# Shaping a nanobody against a Toprim domain-containing protein

The surface covered by the nanobody joined the two ends of its target, a Toprim domain-containing protein from a Candidatus Aenigmatarchaeota archaeon. The N-terminal helix offered nonpolar side chains among charged ones, and beside it lay the C-terminal tail, ending in phenylalanine and leucine. All structures and binding outcomes described here were predicted by computation, not measured.

Target sequence: MDKEMEAFLELKNLVEKMNVEISCVLVEGRKDKEALQKIGYKGKIVYANELRKAKGKIVILTDFDEEGKEIAKRIIRILGERNVDMFFRNEIGKILKSIGRNDIQAISNLCKKYEKFL

Starting nanobody sequence: QVQLVETGGGSVQAGDSLTLSCAASERGVSIYKMGWYRQVPGKEREPVAALNLSTGKANYADSVEGRFTISRDNAKNTMYLRMSSLKPEDTAVYYCAAVTLPRRNFYKLYWGQGTQVTVSS

Co-folded model of the target and the binder:
């Protein structure tokens, strides 16, 4: 099975779980928000520079490169570990790593390639 | 719960036509898309064509658009890929695939065993 096709389906299924289980996703920018909406996330999306709008159980989806990880660590310190869910961030990171990517934009690329076929 | 059986593969000359068939049998689940994928040894499997069973919309890879046609016979629960103007680069193992959306919105992908298509120059 094509690794990218598997990653795309795994992301779709994981996002369906996010739609049921989490309250809010934090992203860095507009293109990251669009990528999450395209793969099927239906919940609240908040920009990382507007943390006061984040409520409930929060998933942080900054990129998985060094800068994105540092941004995530800073956000965890501000919000407190009890308010942040690390499961979905870690699973998305693993899926993207399996196809050699470390950025949320990769989700958009997978959608462009596979959404009309899967 | 989904079984897919491809038939119709074979060896042909460049410029020839060939039609692949995929008979589906599903139990306890509903298929919402079916499609054809192909794989050349040493390369990743790539999409060729897909058919949304509720809307009837077909989508094609750029490399086959205008030459291949996907269709379905609902009475026989069989999907077809009519391939015309075949080229040596169409040589591959062709797989039928089905996408289900079972309970709880969980997407699942099923594959057939594949059928070889060989196009000689």
């Amino acid at each position: 099975m094509d690794k990218e096709m598997e990653a795309f389906l795994e992301l779709k299924n994981l996002v369906e779980k996010m739609n049921v289980e989490i309250s809010c996703v934090l992203v860095e920018g507009r293109k990251d928000k669009e990528a999450l909406q395209k793969i099927g996330y239906k919940g609240k999306i908040v920009y990382a520079n507007e943390l006061r709008k984040a409520k409930g159980k929060i998933v942080i989806l900054t990129d998985f490169d060094e800068e994105g990880k540092e941004i995530a660590k800073r956000i965890i310190r501000i919000l407190g570990e009890r308010n942040v869910d690390m499961f979905f961030r870690n699973e998305i990171g693993k899926i993207l790593k399996s196809i050699g990517r470390n950025d949320i934009q990769a989700i958009s690329n997978l959608c462009k390639k596979y959404e009309k076929f899967l | 719960q989904v079984q897919l059986v491809e038939t119709g593969g074979g060896s042909v000359q460049a410029g020839d036509s060939l039609t692949l068939s995929c008979a589906a049998s599903e139990r306890g689940v509903s298929i919402y898309k079916m499609g054809w994928y192909r794989q050349v040894p040493g390369k990743e499997r790539e999409p060729v064509a897909a058919l949304n069973l509720s809307t009837g919309k077909a989508n094609y890879a750029d490399s086959v658009e205008g030459r291949f046609t996907i269709s379905r016979d609902n009475a026989k629960n069989t999907m077809y890929l009519r391939m015309s103007s075949l080229k040596p680069e169409d040589t591959a193992v062709y797989y039928c695939a089905a996408v289900t959306l079972p309970r709880r919105n969980f997407y699942k992908l099923y594959w057939g065993q594949g059928t070889q298509v060989t196009v000689s120059s």

The starting design was the first baseline, and each candidate was made from the best design up to that point. Residues belong to the nanobody unless marked as the target's.

1. The first candidate had histidine in place of Tyr32, leucine in place of both Lys33 and Tyr107, and phenylalanine in place of Leu109. In CDR1, Tyr32 had grazed target Lys12 and Leu118, and Lys33 had hydrogen-bonded to the tail's backbone. In CDR3, Tyr107 had met target Lys12 and Asn13, and Leu109 target Leu9 and Leu118. Predicted binding was far weaker. No reliable pose emerged, so contacts could not explain the loss.

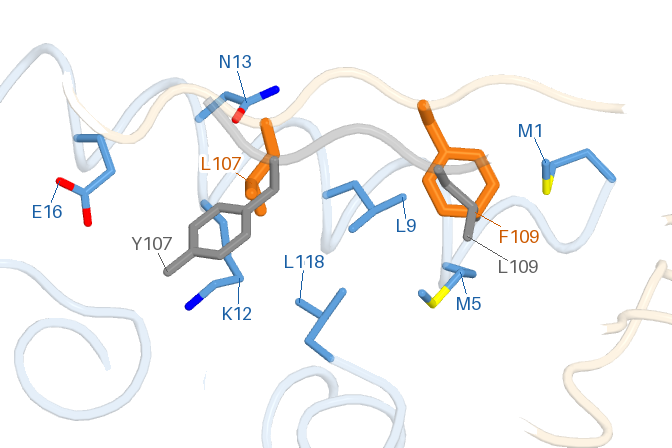
Leucine in place of Tyr107 and phenylalanine in place of Leu109, with old side chains gray, new ones orange, and target residues, including Leu9, Lys12 and Leu118, blue. These views use one predicted model apiece and draw its polar contacts as dashes; the text counts only contacts that most of the models share.

2. Lysine was put in place of Tyr107, whose side chain had rested against target Lys12 while its backbone hydrogen-bonded to target Asn13. The candidate ranked far worse. Its binding position was uncertain, but exchanging an aromatic ring for a positive charge beside a target lysine plausibly cost packing and added repulsion.

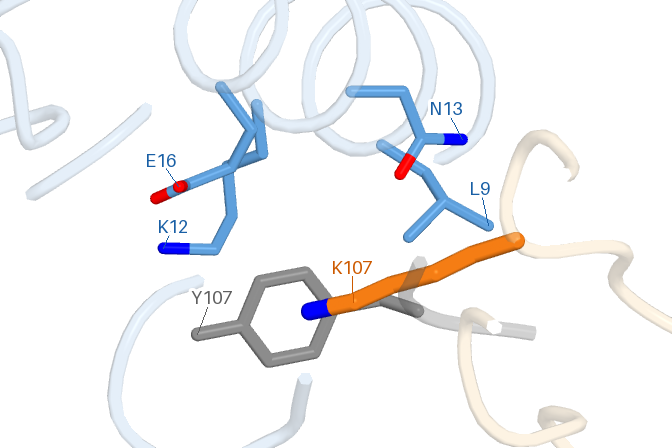
Lysine in place of Tyr107, near target Leu9, Lys12, Asn13 and Glu16.

3. This candidate carried lysine in place of Tyr32, tyrosine in place of Arg104, glycine in place of Asn105 and isoleucine in place of Leu109. Of the old residues, only Leu109 had made firm contact, with target Leu9 and Leu118. Predicted binding was about the same, and the baseline stayed. Ile109 retained target Leu9, and Tyr60 gained a backbone hydrogen bond to target Lys116 as Tyr37 lost its bond to the backbone of target Phe117. These small changes may have offset one another.

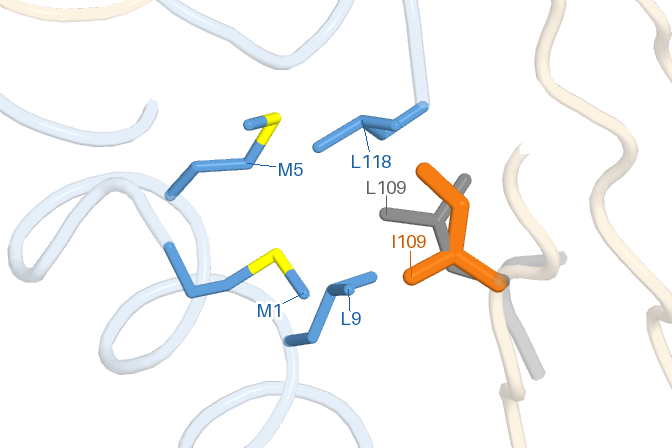
Isoleucine in place of Leu109, with target Met1, Met5, Leu9 and Leu118.

4. Aspartate in place of Tyr32 was combined with isoleucine in place of Ala50, tryptophan in place of Asn59 and leucine in place of Tyr107. In CDR2, Ala50 had touched target Phe117 and Asn59 target Lys116, while Tyr107 had lain against the helix. The set was computed to be highly unfavorable. Without a dependable pose, crowding at the tail and loss of the ring at 107 were both possible causes.

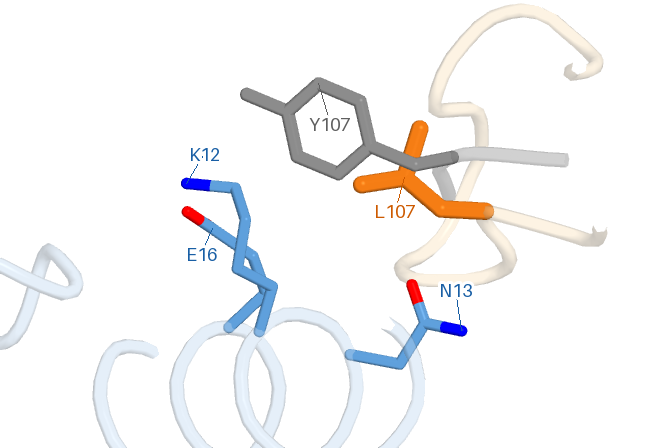
Leucine in place of Tyr107, beside target Lys12, Asn13 and Glu16.

5. Valine went in place of Lys33, leucine in place of Phe106 and isoleucine in place of Leu109. Lys33 had leaned on target Leu118 and hydrogen-bonded to the backbone of target Glu115 and Leu118. Phe106 had covered target Asn13, and Leu109 target Leu9 and Leu118. The candidate was predicted to bind far better and became the baseline. Val33 touched target Leu118, Leu106 target Asn13, and Ile109 target Leu9. Elsewhere Arg45 reached target Asp2, Pro47 met target Tyr114, and Asn59 bonded to the backbone of target Lys116, although Tyr37 and Trp111 lost contacts. A compact nonpolar residue at 33 may have let the tail settle better, but no substitution was tested alone.

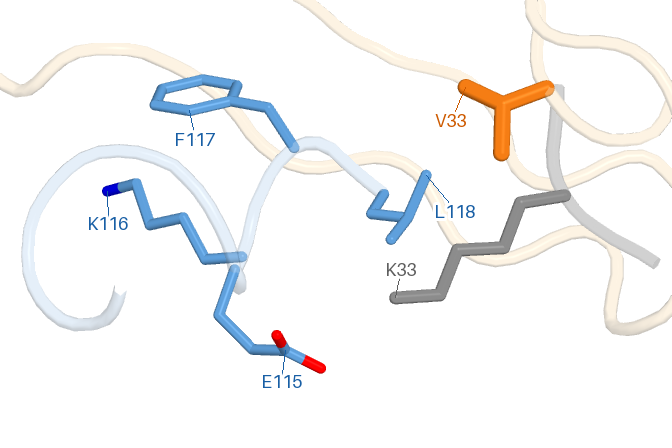
Valine in place of Lys33, with target Glu115, Lys116, Phe117 and Leu118.

6. Proline was tried in place of Ser30, a CDR1 residue with no lasting target contact. The ranking was essentially unchanged, and serine was kept. Pro30 also stayed clear of the target, which probably explained the tolerance.

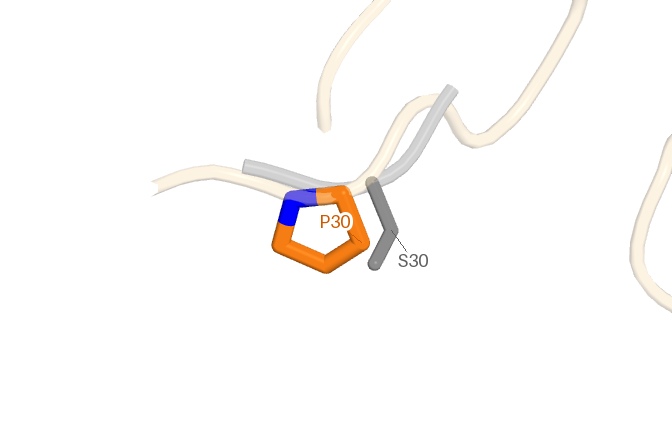
Proline in place of Ser30, with no target residue near enough to be drawn.

7. The next candidate had isoleucine in place of Val33, histidine in place of Asn105, tyrosine in place of Leu106 and leucine in place of Ile109. The old residues had touched target Leu118, Glu16, Asn13 and Leu9, respectively. It ranked worse and was set aside. All those contacts persisted, and Leu109 added target Met5, so the contacts gave no clear reason for the decline.

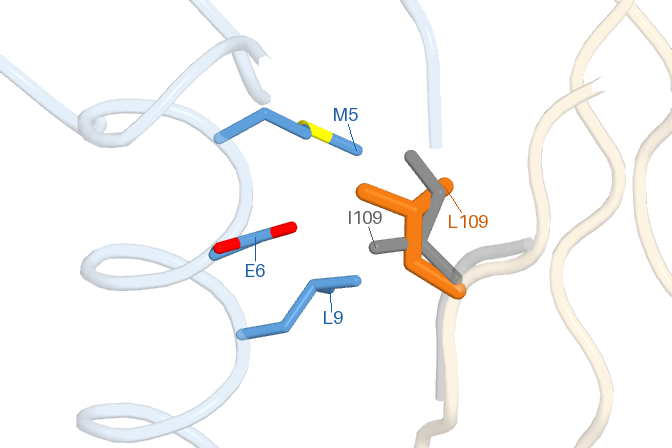
Leucine in place of Ile109, near target Met5, Glu6 and Leu9.

8. Glycine alone was put in place of Asn105, which had rested on target Glu16. The substitution was predicted to stabilize the complex and was carried forward. Gly105 only brushed target Asn13 and Glu16, but Arg104 now lay against target Glu16, and the backbone of Leu106 hydrogen-bonded to target Asn13. Glycine permits unusual backbone angles and probably helped its neighbors approach the helix.

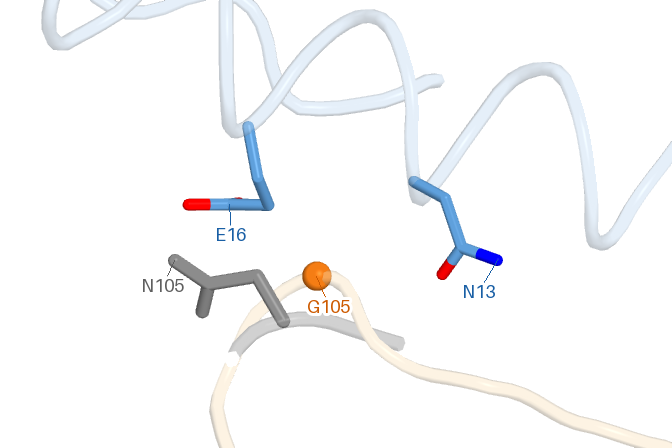
Glycine in place of Asn105, beside target Asn13 and Glu16.

9. Valine in place of Ala50 came with histidine in place of Arg104 and tryptophan in place of Ile109. Ala50 had touched target Phe117, Arg104 had formed a salt bridge with target Glu16, and Ile109 had met target Glu6 and Leu9. Predicted binding was much weaker. The nanobody shifted, with Trp109 spanning target Met1, Met5, Leu9 and Leu118. His104 made no lasting contact, and framework residues Tyr37, Arg45 and Pro47 lost packing contacts. Added bulk at 50, 109 or both may have displaced the binder.

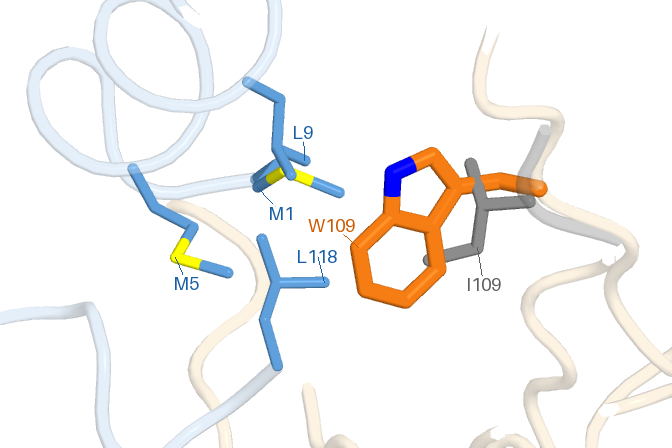
Tryptophan in place of Ile109, with the old binder laid onto the new pose near target Met1, Met5, Leu9 and Leu118.

10. This candidate had leucine in place of Met34, isoleucine in place of Val99, aspartate in place of Pro102 and tyrosine in place of Arg104. Val99 had contacted target Leu9 and Leu118, and Arg104 had paired with target Glu16 while lying near target Lys42. The other two had made no lasting contact. The candidate ranked better and became the baseline. Ile99 held both leucines, and Tyr104 only skimmed target Glu16. Tyr32 settled on target Leu118, while Leu106 exchanged its backbone hydrogen bond for packing against target Asn13 and Glu16. Fuller packing at 99 or relief of repulsion at 104 might have helped, but their shares could not be separated.

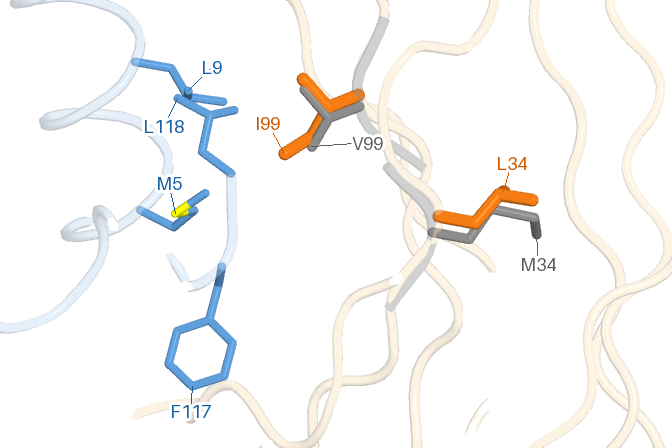
Isoleucine in place of Val99 and leucine in place of Met34, with target Met5, Leu9, Phe117 and Leu118.

11. Tryptophan went in place of Tyr32, methionine in place of Ala50 and arginine in place of Leu106. Tyr32 had touched target Leu118, Ala50 target Phe117, and Leu106 target Asn13, Glu16 and Lys17. Together the substitutions were predicted to destabilize the complex greatly. Trp32 scarcely reached the tail, Arg106 kept only target Asn13, and Tyr37 moved from target Met5 to target Asp2. Met50 still met target Phe117, but poorer packing around it and along the helix was a likely cause.

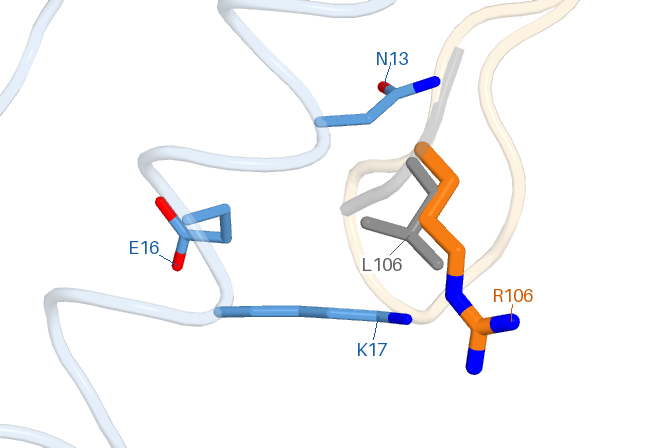
Arginine in place of Leu106, near target Asn13, Glu16 and Lys17.

12. Arginine was put in place of Asn59, which had lain against target Lys116 and hydrogen-bonded to its backbone. The candidate was predicted to bind about as well as the baseline, which was retained. Arg59 kept the packing without the hydrogen bond, suggesting that this bond was dispensable.

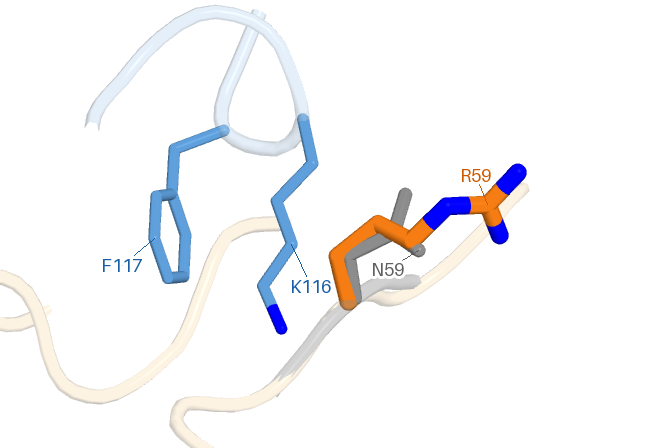
Arginine in place of Asn59, beside target Lys116 and Phe117.

13. Glutamate was tried in place of Tyr107, which in this baseline touched target Leu9, Lys12 and Leu118. It was computed to be strongly unfavorable. Glu107 formed a salt bridge with target Lys12 and kept both target Leu9 and the backbone bond to target Asn13. However, positions 32, 99 and 107 all lost their packing against target Leu118. A charge pair apparently could not replace a ring that spanned helix and tail.

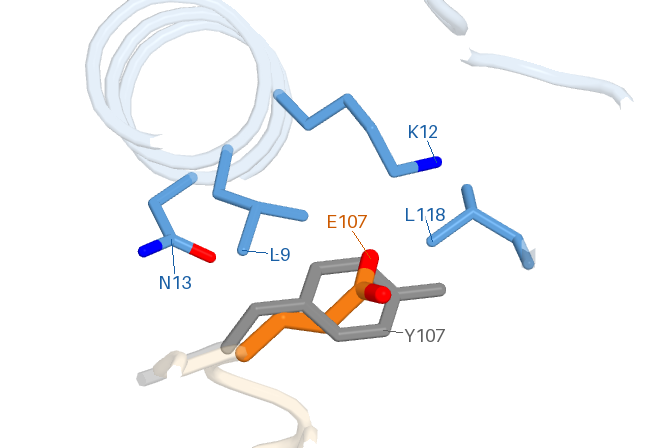
Glutamate in place of Tyr107, with target Leu9, Lys12, Asn13 and Leu118.

14. Threonine in place of Asn52 accompanied valine in place of Ile99, methionine in place of Gly105 and lysine in place of Tyr107. Asn52 and Gly105 had made only glancing contacts, whereas Ile99 and Tyr107 had each bridged target Leu9 and Leu118. The candidate ranked far worse. Thr52 gained a hydrogen bond to the backbone of target Leu118, but Lys107 lost target Lys12 and Leu118, and Leu106 lost target Glu16 and Lys17. Candidates 2 and 8 pointed to positions 107 and 105 as likely contributors.

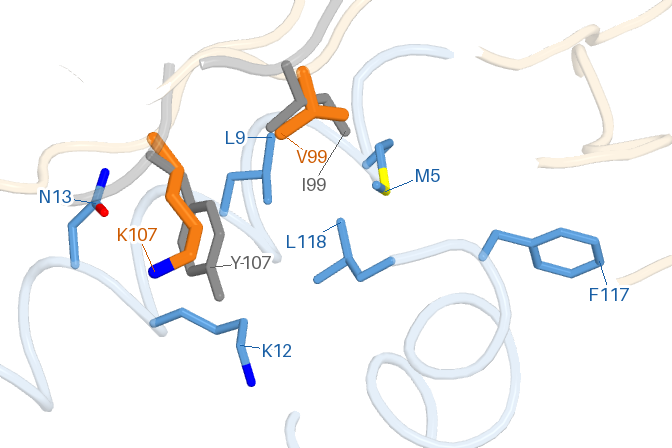
Lysine in place of Tyr107 and valine in place of Ile99, near target Leu9, Lys12, Asn13 and Leu118.

15. Leucine alone went in place of Ala50, whose methyl group had met target Phe117. Predicted binding was far weaker. Leu50 still touched that ring, but Tyr37 lost target Met5, Glu44 lost target Met1, and Pro47 lost target Tyr114. Tyr37 turned to target Asp2, as in candidate 11. The larger side chain probably acted as a wedge that disturbed the framework's fit.

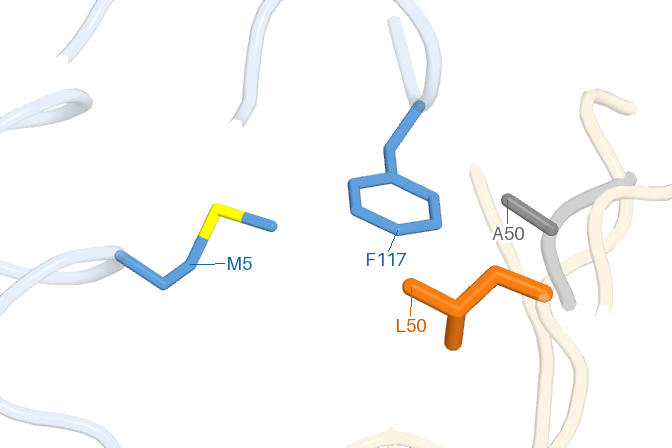
Leucine in place of Ala50, with target Met5 and Phe117.

16. Isoleucine was put in place of both Tyr32 and Tyr107, with threonine in place of Ile109. Both tyrosines had touched target Leu118, and Tyr107 and Ile109 had shared target Leu9. This candidate was predicted to bind much worse. Ile32 had no lasting contact, Ile107 kept only target Lys12 and Asn13, and Thr109 met target Met1. Ile99 also lost target Leu9, suggesting that the nonpolar cluster around the two target leucines had come apart.

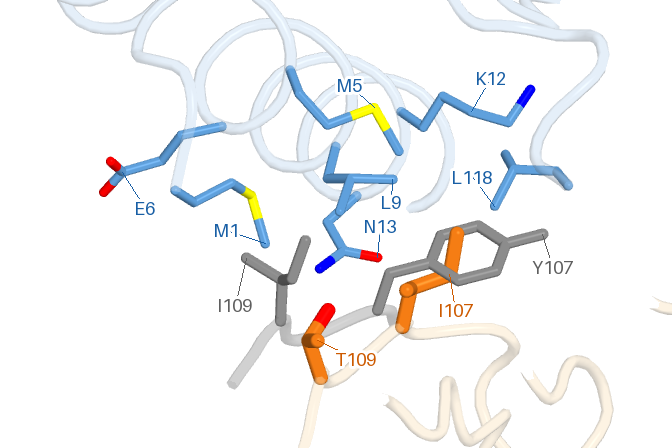
Isoleucine in place of Tyr107 and threonine in place of Ile109, near target Met1, Leu9, Lys12, Asn13 and Leu118.

The best design overall was candidate 10, which was predicted to bind far better than the start and had a confidently modelled interface. It carried Val33, Leu106 and Ile109 from candidate 5, Gly105 from candidate 8, and its own Leu34, Ile99, Asp102 and Tyr104.

Final nanobody sequence: QVQLVETGGGSVQAGDSLTLSCAASERGVSIYVLGWYRQVPGKEREPVAALNLSTGKANYADSVEGRFTISRDNAKNTMYLRMSSLKPEDTAVYYCAAITLDRYGLYKIYWGQGTQVTVSS

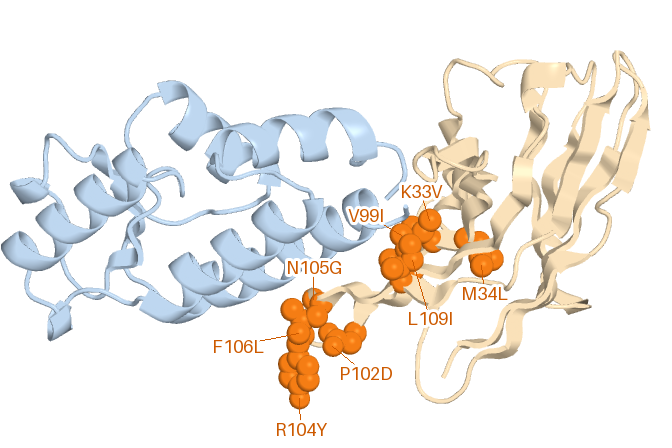
The whole final complex, with the target pale blue, the nanobody pale orange, and side chains that differ from the start as orange spheres.

Against this target, the predictions favored a closely fitted nonpolar cluster around target Leu9 and Leu118. Tyr107 and Ile99 bridged the two, Ile109 covered the first, and Tyr32 and Val33 covered the second. Farther along the helix, the favored pairing was leucine at 106 beside a flexible glycine at 105. At the tail, a small Ala50 and Pro47 accommodated target Phe117. The framework completed the interface, with Tyr37 on target Met5 and salt bridges from Arg45 to target Asp2 and from Asp62 to target Lys116.

Single substitutions gave the firmest support to tyrosine at 107, alanine at 50 and glycine at 105, while the preferences at 33, 99, 106 and 109 rested on combinations. The predictions disfavored charged or aliphatic replacements at 107, every candidate with a larger residue at 50, and both candidates with an aromatic residue at 109. They favored preserving the packing across helix and tail over gaining a salt bridge or hydrogen bond at its expense.